A phenylalanine on the face of a β-sheet, with two more beside it, marks this site on the RRM domain of human RNA-binding protein 47. Charged side chains border the aromatic patch.

The target sequence: CRLFIGGIPKMKKREEILEEIAKVTEGVLDVIVYASAADKMKNRGFAFVEYESHRAAAMARRKLMPGRIQLWGHQIAVDWAEP

The starting design, a 94-residue helical minibinder: GVRRAMRRLGRAILADPPDVDRIERRFRELMRAVRREGMSMARRIFGPYARDILEELRVMIRELRSPSARVRREALRILRIMARIYLRAADRAQ

The two are predicted to dock like this:
Amino acid sequence: CRLFIGGIPKMKKREEILEEIAKVTEGVLDVIVYASAADKMKNRGFAFVEYESHRAAAMARRKLMPGRIQLWGHQIAVDWAEP
Amino acid sequence: GVRRAMRRLGRAILADPPDVDRIERRFRELMRAVRREGMSMARRIFGPYARDILEELRVMIRELRSPSARVRREALRILRIMARIYLRAADRAQ
Repeated sequence: CRLFIGGIPKMKKREEILEEIAKVTEGVLDVIVYASAADKMKNRGFAFVEYESHRAAAMARRKLMPGRIQLWGHQIAVDWAEP
Repeated sequence: GVRRAMRRLGRAILADPPDVDRIERRFRELMRAVRREGMSMARRIFGPYARDILEELRVMIRELRSPSARVRREALRILRIMARIYLRAADRAQ
């Protein structure tokens, strides 16, 4: 089960994003980060977070929704990454 | 303004079937509105990294014209996720 998160500082690496998400949500399996075409040292401003179950992802989405907690000094965008 | 332009862009991205020419036009309208009005509303919609998000939208919209079908499909998939999120954010911004 996978969430989209947006509004990520472009200098954050996969490991940094994983660490921060794992501090505030449970059941994180992986973070998928795409490199920017313009600068391979930067992410694209978003990432996908894989959770071990739908329940874990749903709980995480509720915690990360705007108006709840902040990451990197601001509220981030979050939604389901369903096709 | 910026808010309306983002809503029009979001609707164009979410349309079925998507019209790439229209998506490109709506994005140009959005950028014109941002240039005219400044970044205040854009930051309310996209957060403090609004400039970076706008640039990434530009890149992905360009990818809709890629000769690679895989690149086109992935760009559209991500754009539609972003459109859902930021259309809602534009609706909430006042």

Every structure and outcome here is computed, and none is measured.

The binder's fifth helix lays I78, I81 and I85 across target F4, F46 and F48, while its R84 and R88 pair with target D79. From the fourth helix, E56 and E63 reach target R44, and the preceding loop meets target P9 and H74. Each round makes substitutions in the running best binder, initially this design.

Round 1 tests Y to S at position 49, E to Y at 56 and I to Y at 85, and the binder is predicted to fall far short of the running best. Originally, Y49 rests on target P9 and H74, E56 pairs with target K10 and R44, and I85 sits on the sheet. The variant has no reliable placement, and the blame cannot be divided.

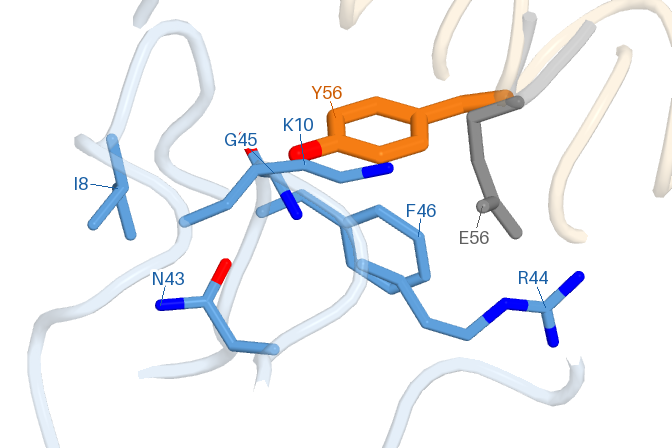
E to Y at position 56, with the old side chain gray, the new one orange, and target residues including K10, R44 and F46 blue. Throughout, dashed lines are the polar contacts of just the one model drawn; the discussion ignores those that don't recur across predictions.

Round 2's variant, with E to D at position 56, E to Y at 63 and R to Y at 84, is expected to bind far more weakly. The old residues form salt bridges with target K10, R44 and D79. No dependable complex emerges, plausibly because shortening one charged side chain and removing two charges undermines that network.

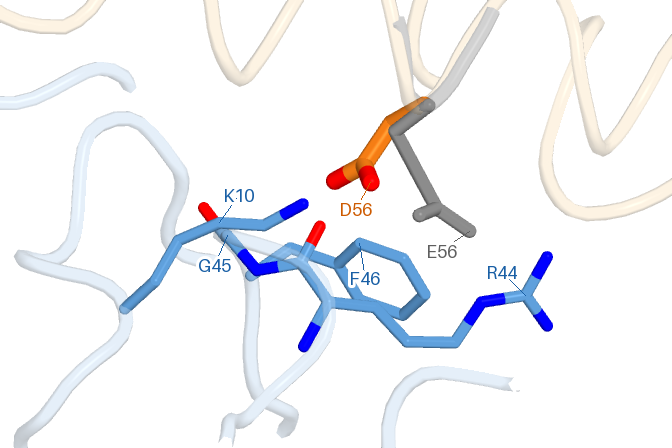
E to D at position 56, near target K10, R44 and F46.

For round 3, the prediction is that Y to I at position 49, with R to W at both 88 and 92, leaves binding about unchanged. The binder shifts, taking residue 49 from target P9 and H74 to G6 and A77. Its R88 bridge to target D79 disappears, and neither tryptophan finds a lasting partner. New contacts may offset the losses, but the substitutions are not kept.

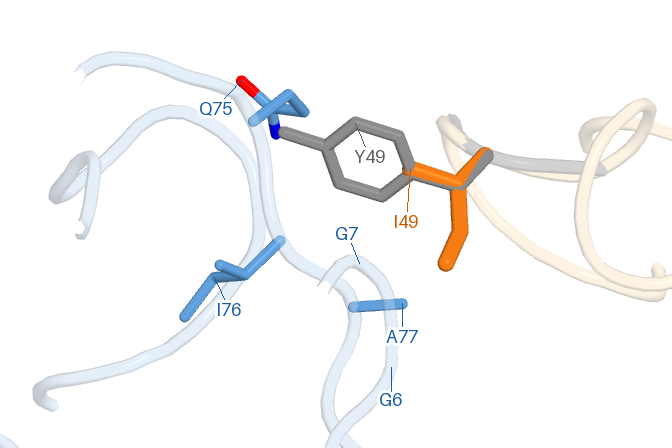
Y to I at position 49, near target G6, G7 and A77.

The verdict on round 4, P to L at position 48 and I to R at 85, is much poorer predicted binding. Binder P48 normally leans on target H74, and I85 on target F4, A77, V78 and D79. The variant cannot be placed with confidence; I suspect the cost of burying a charge, though both substitutions could contribute.

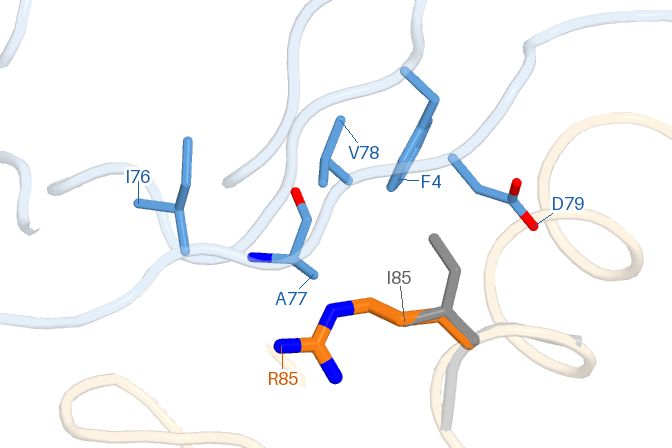
I to R at position 85, near target F4, A77 and D79.

Once D to Y at position 52 is in place in round 5, predicted affinity is lower. The aspartate lies against target K10, whereas the tyrosine variant has no convincing bound arrangement. A small acid probably suits that lysine better than a bulky neutral ring.

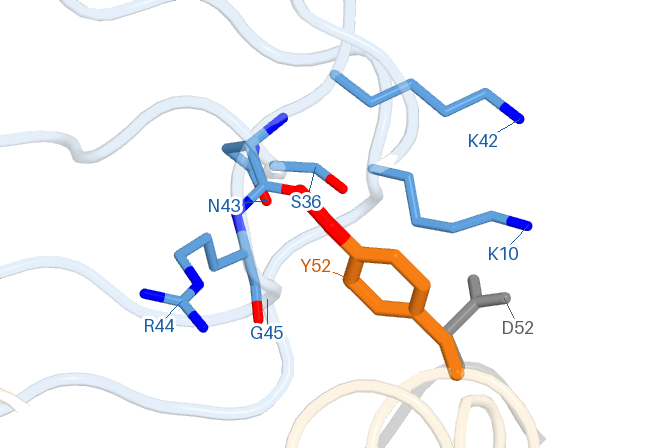
D to Y at position 52, near target K10, N43 and R44.

With I to E at position 78 in round 6, the modelled binder badly underperforms the running best. The isoleucine covers target F46, and with glutamate the binding mode becomes uncertain. A carboxylate presumably gains little for shedding water against an aromatic ring.

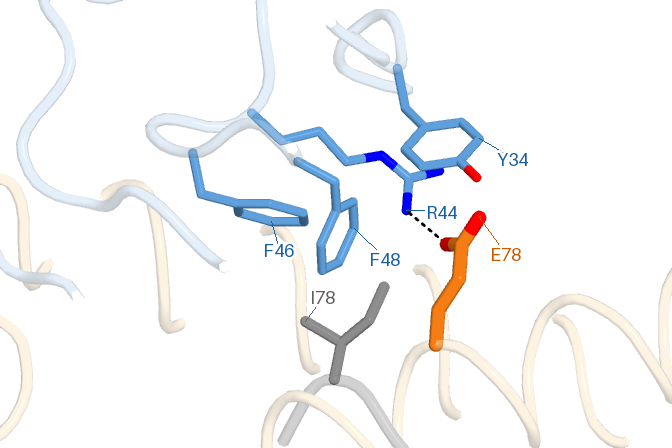
I to E at position 78, near target F46 and F48.

Round 7's variant, with L to M at position 57, M to L at 60 and L to R at 87, is expected to bind more strongly and becomes the running best. Positions 57 and 87 have no persistent target contact before or after, and 60 still only grazes target R44. Elsewhere, binder E56 and R77 gain packing against target F46 and F48, respectively. The benefit looks indirect and belongs to the three as a group.

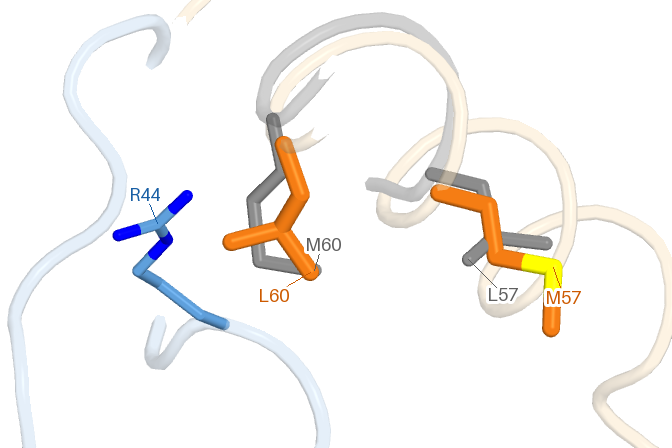
M to L at position 60 and L to M at 57, with target R44.

In round 8, I expect L to F at position 60 with Y to W at 86 to weaken binding greatly. F60 now presses on target R44 and F46, and W86 adds target G6 to the existing A77 contact. However, binder E56 leaves target F46, and binder E74 loses its hydrogen bond to target Y34. The larger rings may disturb their neighbours' fit.

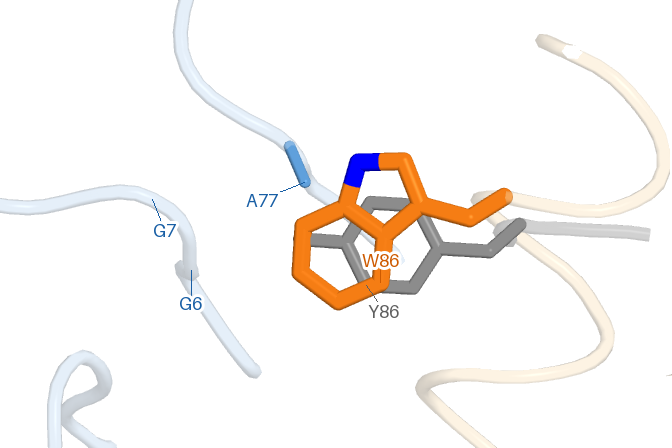
Y to W at position 86, near target G6, G7 and A77.

For round 9, I to R at position 85 alone, the bottom line is much poorer computed binding. Packing against target F4, A77 and D79 gives way to an unreliable complex. Although target D79 offers a nearby negative charge, this spot apparently needs a nonpolar side chain.

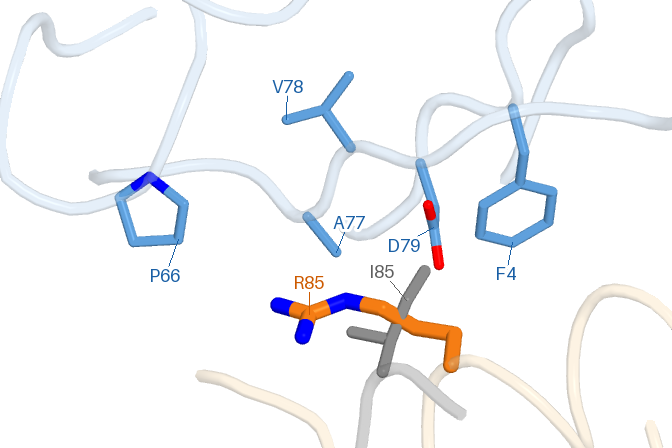
I to R at position 85, beside target F4, A77 and D79.

With E to F at position 56 and E to K at 63 in round 10, affinity is predicted to be far lower. Both glutamates pair with target R44, and the variant finds no trustworthy orientation. Removing one negative charge and reversing the other probably makes that arginine an unwelcome neighbour.

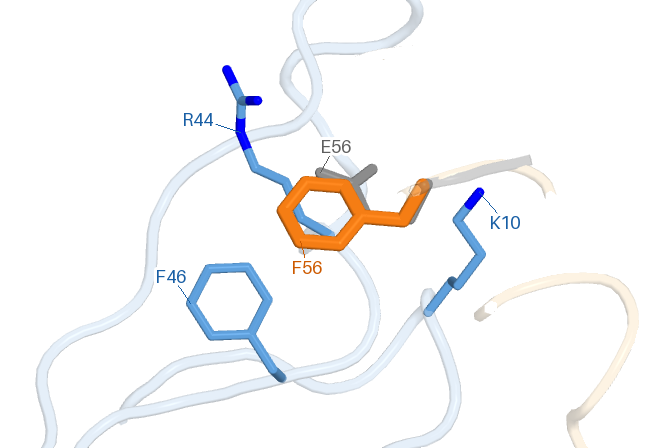
E to F at position 56, near target K10, R44 and F46.

Round 11 assesses I to L at position 23 and E to D at 74; the binder is predicted to outperform the running best, and both are kept. Position 23, in the second helix, stays out of the interface, while the shorter D74 gives up the hydrogen bond to target Y34. That bond seems dispensable, but the contacts do not explain the gain.

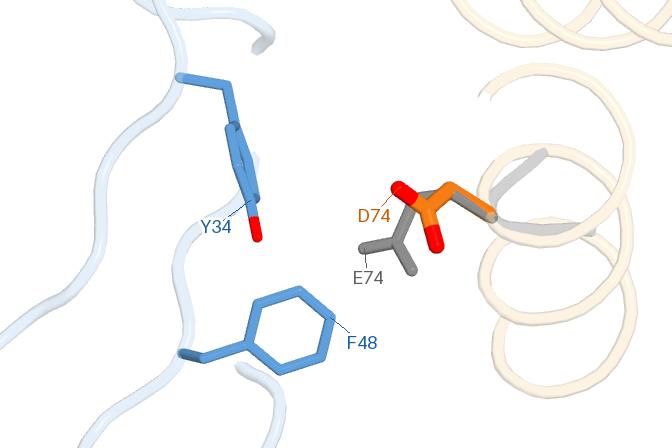
E to D at position 74, with target Y34 and F48.

Round 12's variant, with Y to R at position 49, V to L at 59 and L to F at 60, is expected to show weaker binding. R49 retains target P9 and H74 and adds a hydrogen bond to the histidine, while residue 59 still only brushes target R44. F60 again reaches target R44 and F46 as binder E56 loses the latter, suggesting competition for space.

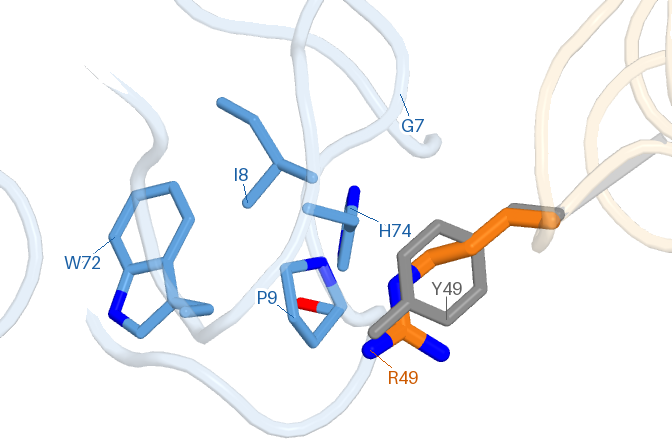
Y to R at position 49, near target P9 and H74.

My reading of round 13 is that P to A at position 48 leaves predicted binding essentially unchanged. Alanine touches target H74 as proline does, so the ring seems unnecessary. Binder I53 and M82 gain packing on target G7 and F4, respectively, without evident benefit, and the running best stands.

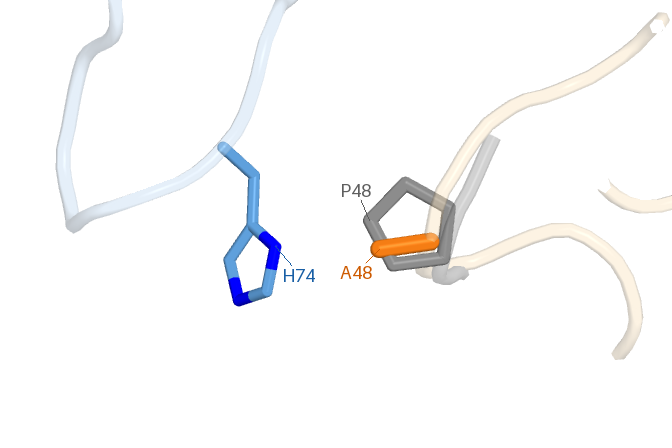
P to A at position 48, beside target H74.

Round 14, E to M at position 63 with I to V at 85, comes down to much poorer predicted binding. Methionine forfeits the salt bridge to target R44, and valine keeps target A77 and D79 but no longer reaches F4. Binder E56 also loses its bridge to target K10. Any of these losses could matter.

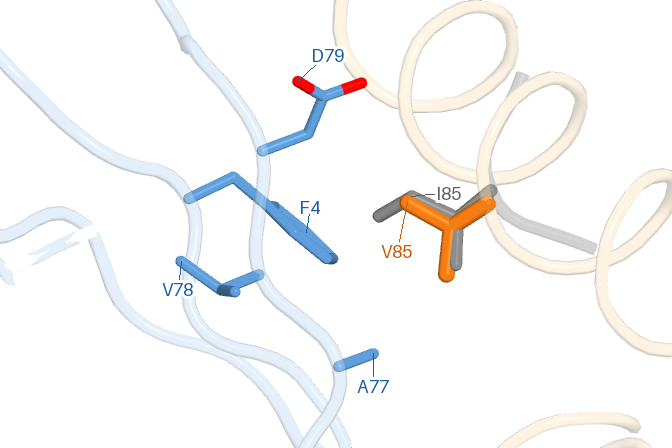
I to V at position 85, near target F4, A77 and D79.

Once round 15 introduces I to T at position 53, computed affinity is higher, and the substitution is carried forward. Either residue only skims target G7, so the contacts offer no clear explanation. A smaller, more polar side chain may sit more comfortably near that loop's backbone.

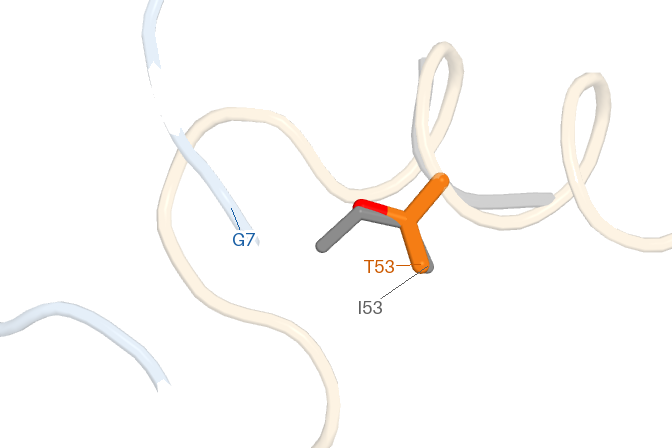
I to T at position 53, beside target G7.

Round 16 tries I to A at position 85, and the modelled binder performs far below the running best. Isoleucine spans target F4, A77, V78 and D79, whereas alanine scarcely reaches A77 and D79. Binder R77 and I78 also come off target F48. New contacts with target G7 and P66 apparently cannot compensate for an underfilled centre.

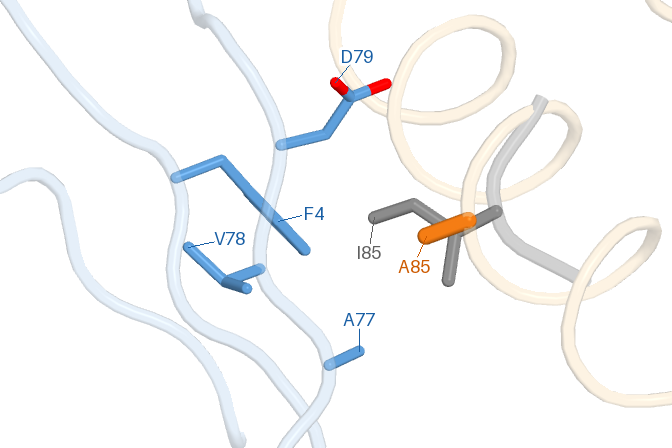
I to A at position 85, near target F4, A77, V78 and D79.

Round 17's variant, with Y to F at position 49, E to Y at 56 and I to L at 85, is predicted to bind far more weakly. The old residues engage the target's P9 and H74 loops, R44 and the sheet, respectively, and the new complex is too uncertain to interpret. Leucine's different branching may matter, but so may the lost acid or hydroxyl.

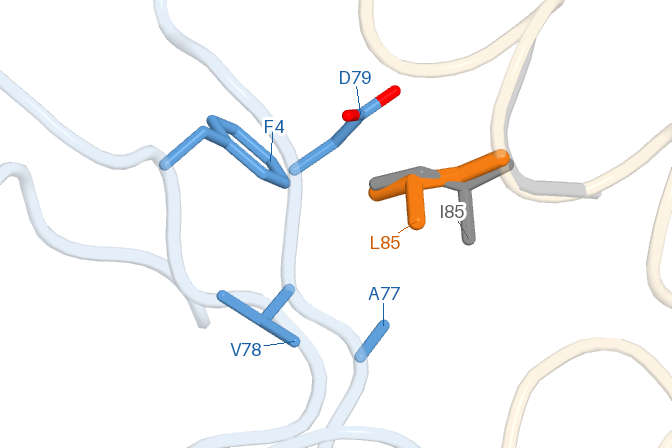
I to L at position 85, near target F4, A77 and D79.

For round 18, my expectation is that P to A at position 48 with Y to L at 49 strengthens binding, and both join the running best. A48 holds target H74, while L49 retains target P9 and H74 but lets go of I8. Alanine alone is neutral in an earlier background, which points toward leucine or the pairing, though the contacts do not show why.

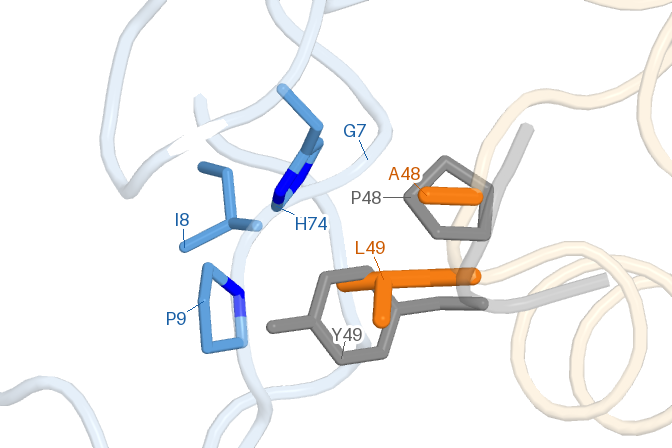
Y to L at position 49 and P to A at 48, near target I8, P9 and H74.

The upshot of round 19, L to Y at position 60 and I to V at 85, is much poorer predicted binding. Unlike leucine, Y60 hydrogen-bonds to target R44 and lies against F46, a contact that binder E56 again loses. Valine gives up target F4 and V78. Both patterns echo earlier setbacks, so neither substitution can be singled out.

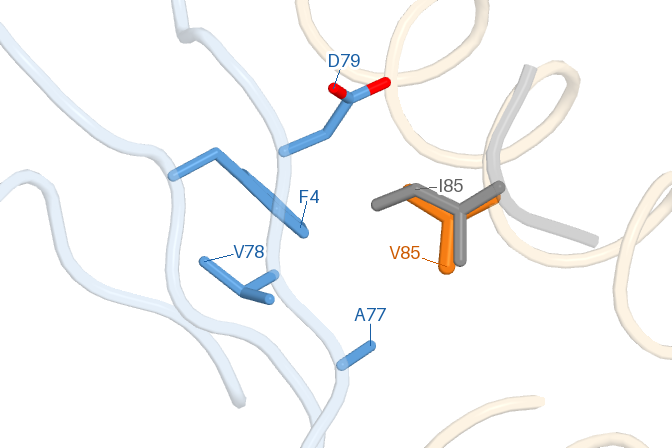
I to V at position 85, beside target F4, A77, V78 and D79.

The overall best is the round 18 design, predicted to bind far better than the start through a confidently modelled interface. It carries L23, A48, L49, T53, M57, L60, D74 and R87.

Its sequence: GVRRAMRRLGRAILADPPDVDRLERRFRELMRAVRREGMSMARRIFGALARDTLEEMRVLIRELRSPSARVRRDALRILRIMARIYRRAADRAQ

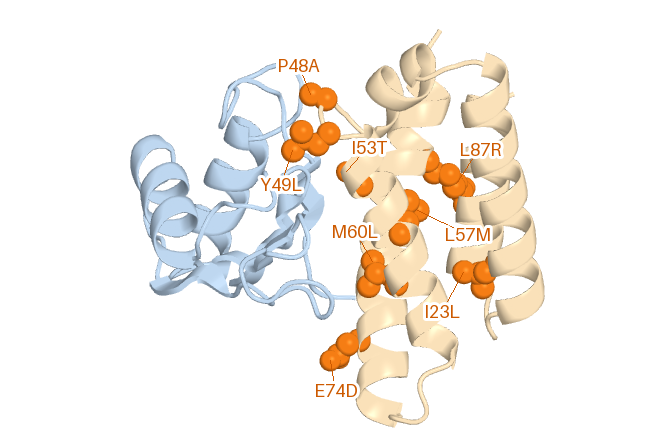
The final complex, with the target pale blue, the binder pale orange and side chains that differ from the start as orange spheres.

The predictions favor a nonpolar stripe of binder I78, I81, M82 and I85 over target F4, F46 and F48. Position 85 has the strongest evidence: arginine and alanine each do badly alone, and every combination replacing its isoleucine also fares poorly. Around that stripe, they favor acids at binder 52, 56 and 63 facing target K10 and R44, and arginine at 84 facing target D79, although 56, 63 and 84 are changed only in combinations.

The predicted gains come at the margins or away from the interface, with threonine at 53 and alanine and leucine at 48 and 49 among them. The things to avoid are charge at 78 or 85, a shorter side chain at 85, loss of the acids facing the target's basic loops, and probably an aromatic ring at 60, which adds contacts but appears only in designs predicted to bind more weakly.